The target is holo-[acyl-carrier-protein] synthase from Shewanella baltica.

Target sequence: MAIVGLGTDIVEIERIQAHVARAGDKLAKRVLTEAELAIYTGHSQPSRYLAKRFAAKEAAAKALGTGIGRGVSFQHIHIGNNEDGAPTIHFTEGALARLQQLKATVGHISIADEKSYAIATVIIESQ

Starting antibody Fv: VH: QVQLVQSGAEVKKPGSSVKVSCKASGGTFTYYSIHWVRQAPGQGLEWIGRIRADKGIANYNQKFKGRATITADKSTSTAYMELSSLRSEDTAVYYCARASLGDIVPLTYWGQGTLVTVSS VL: QIQLTQSPSSLSASVGDRVTITCSASSSIYDVYWYQQKPGKAPKAWIYYADILQSGVPSRFSGSGSGTDYTLTISSLQPEDFATYYCQQFRYYPFTFGGGTKVEIK

The two are predicted to dock like this:
């Protein structure tokens, strides 16, 4: 078992807020899966939720070695929570194909935020 | 105020290389992507590639892969595009442009363009 | 890669005319982004997310569409609107542009 990918990303929450103010849910629809968008829509702090998911998916794509693009999109990266409330990460379509190309089986994620910033770190492991 | 200033026009011989610079001012360089777009005389816009300035990750149009190298220097807030093995059809105005939020937001700020002429 | 086909490639119209420019994608994309370019100048961001006007763009401009088919409309053409308009997609690399539509005013 080895770490085959590591990515981190930080985003300024105010920049996300500004785009939401100008364009409504267009950014959220680009970044979030259907399940995540449903949570976002009912969320008490939607811009912070979106900022955390944006940072998480950027970090995941970096850990895969591609960044967003080159067959990996925001829609291929699914962020949820387990029964203990800890964030989880799952890959589909192009992101899954890239995970398999790296001979990796699992991703691990940590997400944190403060007043002004959201940060995420993703580790990709092989079996 | 955000401003992108590019290096001056260049005349190059076939087979040589060119490196165009794009210096950003008025904003945080590390939070955005720098894209490179060219326009041959009388032609449309062609996307070359981009770099995430904070991450150092570049992505390329496959047409230019192997010939184009896009880099960034955080300390000088400057992005570079180098194109090697130049041909006459590489004669164009080369633009840098800025996008935020990982290329989701449009190319809002553009440099003035750099004419690269490739001739014998 | 995604091909964007703009139509028409050029047009001439009178001041006050309604002008419509189309951009068709070879497969579904999220939204298009529109740029205005005048001769000898860099392009300017004009419409983003298919239908949101960039700050400073006159309200006579509008955008619409989804999936594969998008339009830019000028409701009452003005002399300062002569330019070439380009669409661009940001879903798949390479982030291709349409071929452009040149608008000339008689």
């Amino acid at each position: 078992m080895a770490i085959v990918g590591l990515g981190t990303d930080i985003v300024e929450i105010e920049r996300i807020q500004a785009h939401v103010a100008r364009a409504g849910d267009k950014l959220a629809k680009r970044v979030l899966t259907e399940a995540e968008l449903a949570i976002y829509t009912g969320h008490s702090q939607p811009s912070r939720y979106l900022a955390k998911r944006f940072a998480a998916k950027e970090a995941a794509a970096k850990a895969l070695g591609t960044g967003i693009g080159r067959g990996v999109s925001f829609q291929h990266i699914h962020i949820g929570n387990n029964e203990d409330g800890a964030p989880t990460i799952h890959f589909t379509e192009g992101a899954l194909a890239r995970l398999q190309q790296l001979k990796a089986t699992v991703g691990h994620i940590s997400i944190a935020d403060e007043k002004s910033y959201a940060i995420a770190t993703v580790i990709i492991e092989s079996q | 105020q955000v401003q992108l200033v590019q290096s001056g026009a260049e005349v190059k011989k076939p087979g040589s290389s060119v490196k165009v610079s794009c210096k950003a001012s008025g904003g945080t360089f590390t939070y955005y992507s720098i894209h490179w777009v060219r326009q041959a005389p009388g032609q449309g816009l062609e996307w070359i590639g981009r770099i995430r300035a904070d991450k150092g990750i570049a992505n390329y149009n496959q047409k230019f892969k192997g010939r184009a190298t896009i880099t960034a220097d955080k300390s000088t807030s400057t992005a570079y595009m180098e194109l090697s093995s130049l041909r006459s059809e590489d004669t164009a105005v080369y633009y840098c442009a800025r996008a935020s939020l990982g290329d989701i937001v449009p190319l809002t700020y553009w440099g003035q363009g750099t004419l690269v002429t490739v001739s014998s | 890669q995604i091909q964007l086909t703009q139509s028409p490639s050029s047009l001439s119209a009178s001041v006050g005319d309604r002008v419509t420019i189309t951009c068709s994608a070879s497969s579904s994309i999220y939204d298009v982004y529109w740029y205005q370019q005048k001769p000898g100048k860099a392009p300017k961001a004009w419409i983003y997310y298919a239908d949101i006007l960039q700050s400073g763009v006159p309200s006579r401009f509008s955008g619409s569409g989804s999936g594969t088919d998008y339009t830019l409309t000028i409701s009452s053409l003005q002399p300062e609107d002569f330019a070439t308009y380009y669409c661009q997609q940001f879903r798949y690399y390479p982030f291709t542009f349409g071929g452009g539509t040149k608008v000339e005013i008689k």

All structures and binding outcomes described here are computed predictions, and none comes from an assay.

The first candidate carries heavy K55Y/V105L (each chain is numbered sequentially, and residues not marked heavy or light are the target's). Heavy Lys55 forms a salt bridge with Asp9, and heavy Val105 rests against His19. The prediction is an improvement on the starting design, and the candidate becomes the parent sequence. Heavy Tyr55 lies against Lys62, heavy Leu105 keeps the His19 contact, and heavy Arg52 now pairs with Asp9. Removing a positive charge near Lys62 may help, as may covering His19 with a larger side chain.

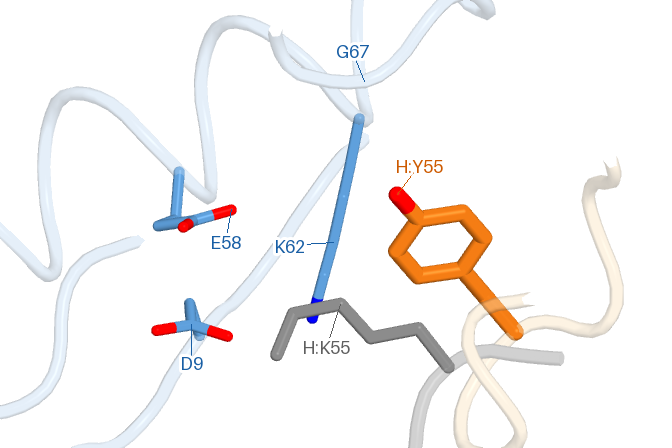
Heavy K55Y near Asp9 and Lys62, with the old side chain gray, the new one orange and target residues blue. Throughout, dashed lines are the polar contacts of just the one model drawn; the text goes by what most predictions agree on, which may be fewer bonds.

Light Y49Q/Y93S replaces two tyrosines, the first touching His19, Ala23 and Lys26, the second Gly69 and Arg70. So mutated, the antibody is expected to bind less strongly than the parent sequence. Light Gln49 holds only Lys26, keeping a backbone hydrogen bond, while light Ser93 has no lasting contact. The rings probably cover surface that smaller polar groups cannot.

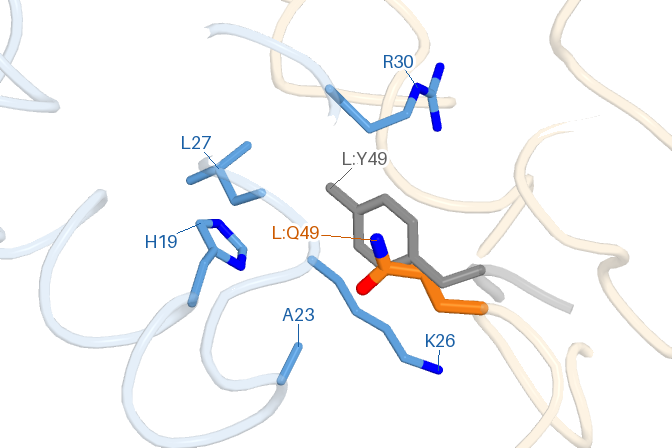
Light Y49Q beside target His19, Ala23 and Lys26.

Heavy D54Y is next combined with light Y30F. Heavy Asp54 pairs with Lys62 while lying near the like-charged Asp9, and light Tyr30 contacts Arg30 and hydrogen-bonds to Ser73. The computed outcome is a large loss. The complex cannot be modelled reliably, so removal of the salt bridge or the hydroxyl is only a possible cause.

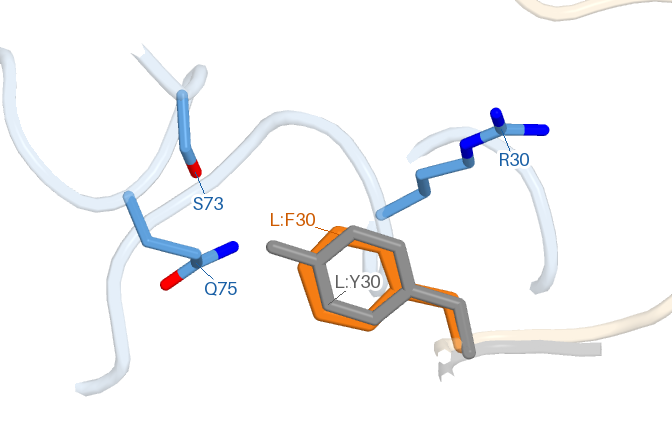
Light Y30F with target Arg30, Ser73 and Gln75.

Heavy L101Y with light Y30E alters a leucine lying on Phe54 and the same tyrosine beside Arg30 and Ser73. The prediction is a regression from the parent sequence. Heavy Tyr101 meets Arg15 and Ile16 instead of Phe54, and light Glu30 only grazes Arg30, although light Asp31 gains a salt bridge to Lys26. Complementary charge apparently does not make up for the lost packing.

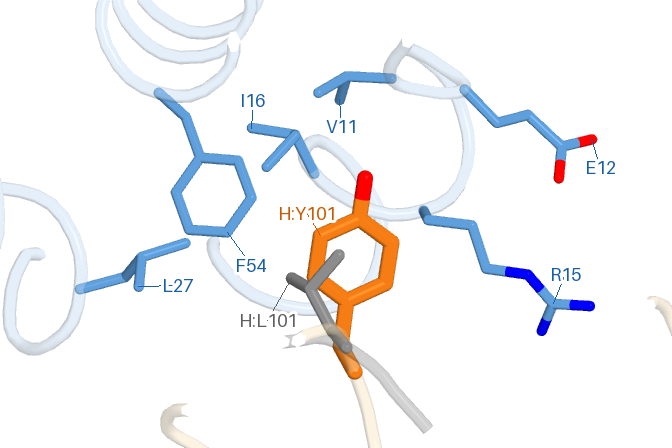
Heavy L101Y among target Arg15, Ile16 and Phe54.

Heavy D54Y/Y55T changes two neighbours that engage Lys62, one by charge and one through its ring. With these mutations, binding is predicted to be far weaker, and no dependable pose emerges. Both candidates containing heavy D54Y fare badly, suggesting that the aspartate's charge or small size matters, though neither isolates it.

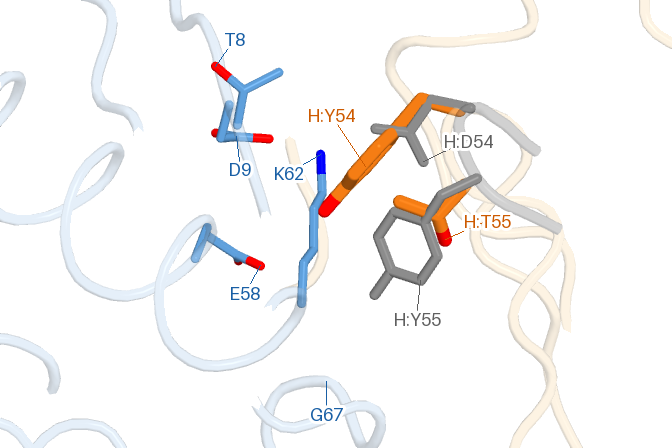
Heavy D54Y/Y55T laid onto the earlier pose, near target Asp9, Glu58 and Lys62.

In heavy R50F/L101Q, the original arginine brushes Gly67 and Ile68, and the leucine contacts Phe54. Relative to the parent sequence, the modelled outcome is a large loss. The antibody's placement is too uncertain to assign contacts. Glutamine may suit the nonpolar surface of Phe54 poorly, but the arginine's replacement could equally be responsible.

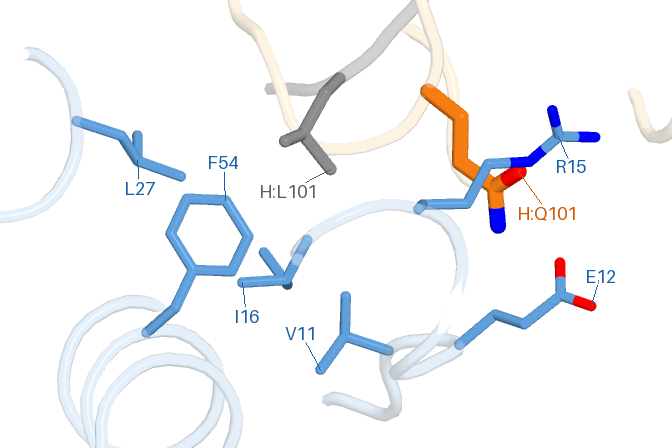
Heavy L101Q laid onto the earlier pose, near target Ile16, Leu27 and Phe54.

Heavy R52Y comes with light F90N. Heavy Arg52 bridges Asp9 and Glu58 but sits near the positive Lys62, while light Phe90 makes no consistent contact. The pair is a predicted improvement and is carried forward. Heavy Tyr52 hydrogen-bonds to Glu58 and lies against Lys62 and Gly67, and light Asn90 hydrogen-bonds to Arg30. Elsewhere, heavy Asn59 bonds to Arg70 and heavy Asp54 no longer crowds Asp9. Reduced repulsion and new hydrogen bonds could both contribute.

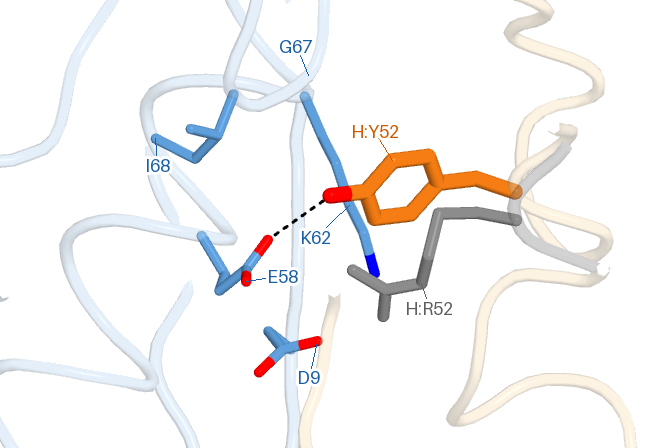
Heavy R52Y with target Asp9, Glu58, Lys62 and Gly67.

Heavy L105Y with light S55L replaces the leucine on His19 and a serine at the edge of Arg22. This candidate is expected to bind far less strongly than the parent sequence. No trustworthy pose is available to explain the result or to attribute it to either mutation.

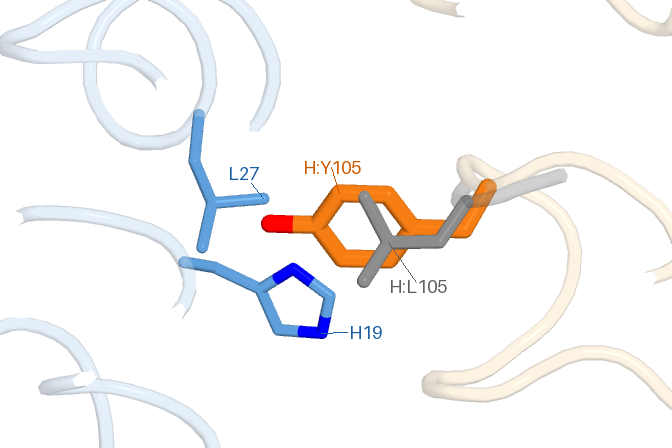
Heavy L105Y beside target His19 and Leu27.

Heavy Y32N, a single mutation, exchanges a tyrosine that lies along Arg15 and hydrogen-bonds to it. The computed outcome is a gain, and the mutation joins the parent sequence. Heavy Asn32 scarcely reaches Arg15, and light Tyr49 loses contact with Arg30. The benefit belongs to this mutation, but the contacts do not explain it.

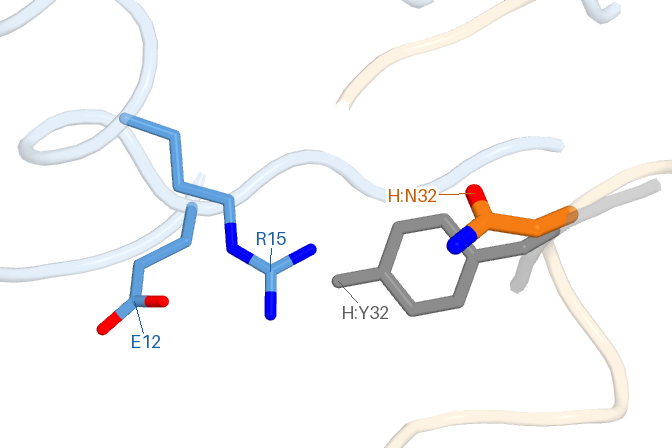
Heavy Y32N near target Glu12 and Arg15.

Heavy G102L/D103P alters a glycine that skims Phe54 and Glu58 and an aspartate with no stable target partner. The prediction is a regression. Heavy Leu102 reaches Ile16, Leu27 and Phe54, and heavy Pro103 lightly touches Phe54 and Glu58, but heavy Leu101 loses its hold on Phe54. The added leucine may displace its neighbour, or proline may distort the loop.

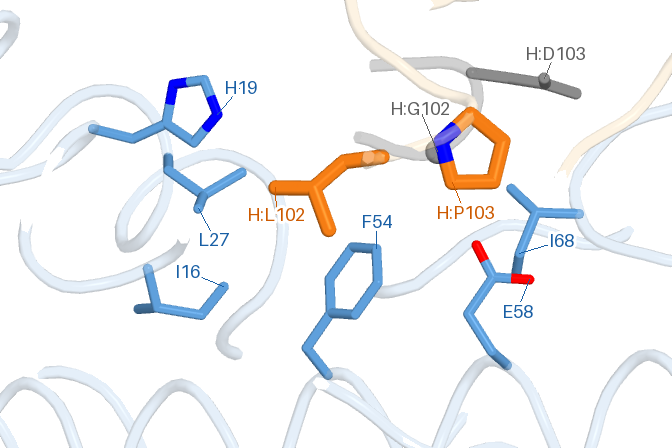
Heavy G102L/D103P among target Ile16, Leu27, Phe54 and Glu58.

Light Y33W/D51Y replaces a tyrosine hydrogen-bonded to Arg30 and an aspartate paired with Lys26. The resulting antibody is predicted to bind about as strongly, and the parent sequence is retained. Both new rings make only marginal contact, and light Tyr49 loses its backbone bond to Lys26. Light Asp31, however, takes over the salt bridge to Lys26, which may compensate.

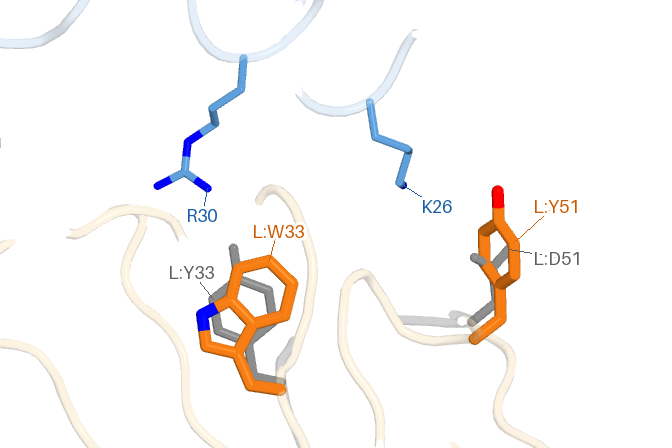
Light Y33W/D51Y with target Lys26 and Arg30.

Light Y49G/Y93F changes one tyrosine that covers Ala23 and Lys26 and another that touches Gly69 and hydrogen-bonds to the Ile68 backbone. The modelled outcome is a loss. Light Gly49 keeps only the backbone bond to Lys26, and light Phe93 only the Gly69 contact. Contacts gained elsewhere, including heavy Leu101 on His19, seem not to offset the missing ring and hydroxyl. As with light Y49Q/Y93S, the two positions cannot be separated.

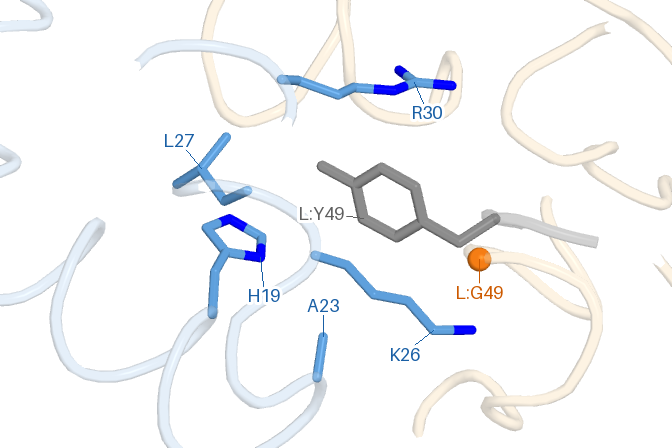
Light Y49G beside target Ala23, Lys26 and Arg30.

Heavy Y52R/S100D restores arginine where tyrosine contacts Glu58 and Gly67, and replaces a serine just within reach of Arg15. The prediction is an improvement on the parent sequence, and both mutations are kept. Heavy Arg52 forms a salt bridge with Glu58, and heavy Asp100 another with Arg15. Heavy Tyr31 also gains contacts with Asp9, Ile10 and Phe54, while heavy Tyr55 releases Gly7 and Thr8. The matched charges plausibly help, though their separate shares are unknown.

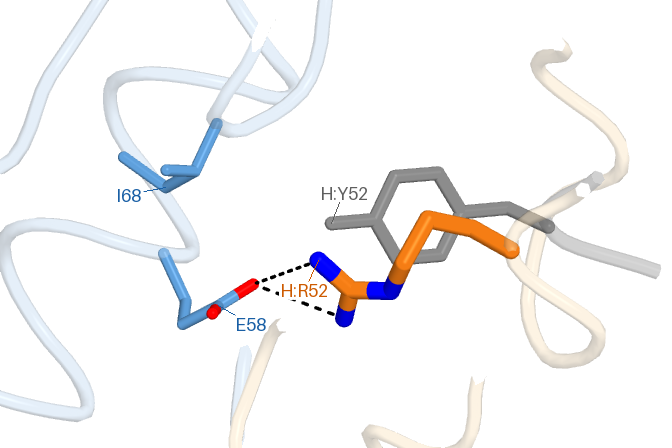
Heavy Y52R near target Glu58 and Ile68, with the earlier antibody laid onto the new pose.

Heavy Y31S/L105Y replaces the leucine on His19 and a tyrosine that hydrogen-bonds to Asp9 and the Ile10 backbone while covering Val11 and Phe54. With these changes, weaker binding is expected. Heavy Ser31 bonds to Arg15 instead, and heavy Tyr105 still meets His19. Losing the ring's contacts is a likely cost, but heavy L105Y also appears in an earlier losing candidate and may contribute.

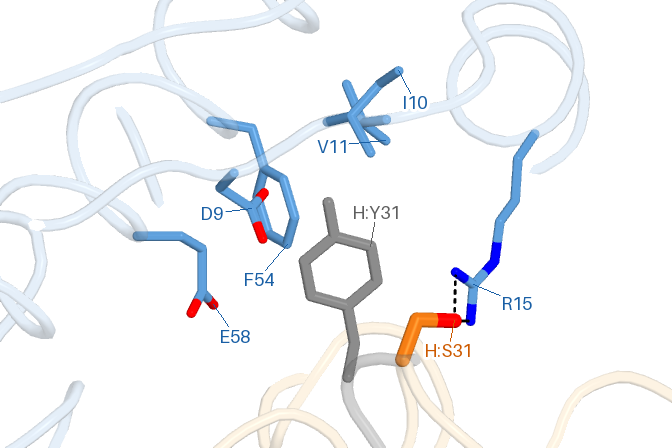
Heavy Y31S among target Asp9, Ile10, Val11, Arg15 and Phe54.

Heavy L101I with light Y48I changes the leucine against His19 and Phe54 and a framework tyrosine that brushes Arg22. Against the parent sequence, the computed outcome is a loss. Heavy Ile101 contacts Arg15, Ile16 and Phe54, and light Ile48 remains peripheral. Heavy Tyr31 loses its hydrogen bonds and its Phe54 contact, and heavy Arg98 approaches the like-charged Arg15. Branching closer to the backbone may shift the loop and disturb these neighbours.

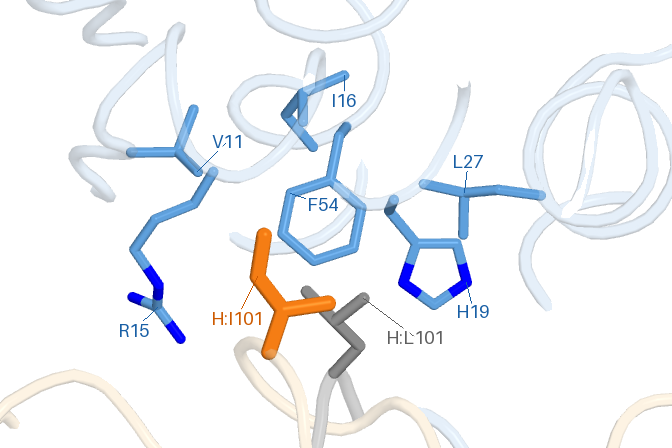
Heavy L101I with target Arg15, Ile16, His19 and Phe54.

The best design overall carries heavy Y32N/K55Y/S100D/V105L and light F90N. It is predicted to bind far better than the starting design, with a confidently modelled interface.

Its sequence is: VH: QVQLVQSGAEVKKPGSSVKVSCKASGGTFTYNSIHWVRQAPGQGLEWIGRIRADYGIANYNQKFKGRATITADKSTSTAYMELSSLRSEDTAVYYCARADLGDILPLTYWGQGTLVTVSS VL: QIQLTQSPSSLSASVGDRVTITCSASSSIYDVYWYQQKPGKAPKAWIYYADILQSGVPSRFSGSGSGTDYTLTISSLQPEDFATYYCQQNRYYPFTFGGGTKVEIK

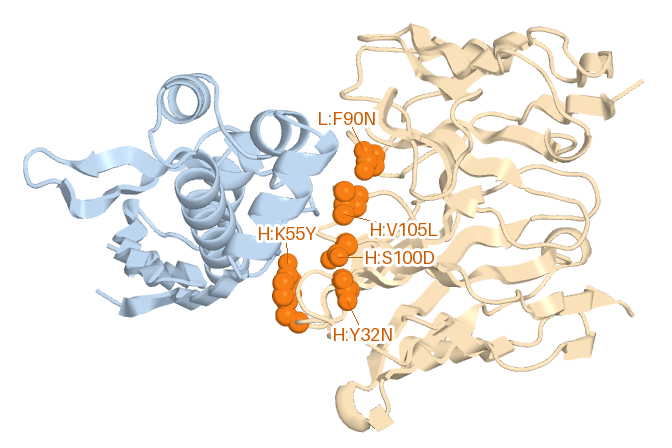
The whole final complex, with the target pale blue, the antibody pale orange and side chains that differ from the start as orange spheres.

Against this target, the predictions favor a nonpolar centre surrounded by matched charges and tyrosines. At the centre, aliphatic heavy Leu101, heavy Ile104 and heavy Leu105 together cover His19, Leu27, Phe54 and Phe74. Around them, heavy Arg52 pairs with Glu58, heavy Asp100 with Arg15 and light Asp51 with Lys26, although tyrosine appears workable at heavy 52 and light 51. Arg30 takes hydrogen-bonding partners at light 33 and light 90. Tyrosines are favored at heavy 31 beside Asp9 and Phe54, heavy 55 on Lys62, light 30 on Arg30, light 49 on Ala23 and Lys26, and light 93 on Gly69. Heavy 32 is an exception, where asparagine is preferred.

The predictions disfavor trimming those five tyrosines, replacing heavy Leu101 even with its isomer, and introducing leucine and proline at heavy 102 and 103. They also argue against aromatic rings at heavy 50, 54 and 105. Apart from heavy Y32N, every mutation is assessed alongside another, so these preferences are firmer for the pairs than for any single position.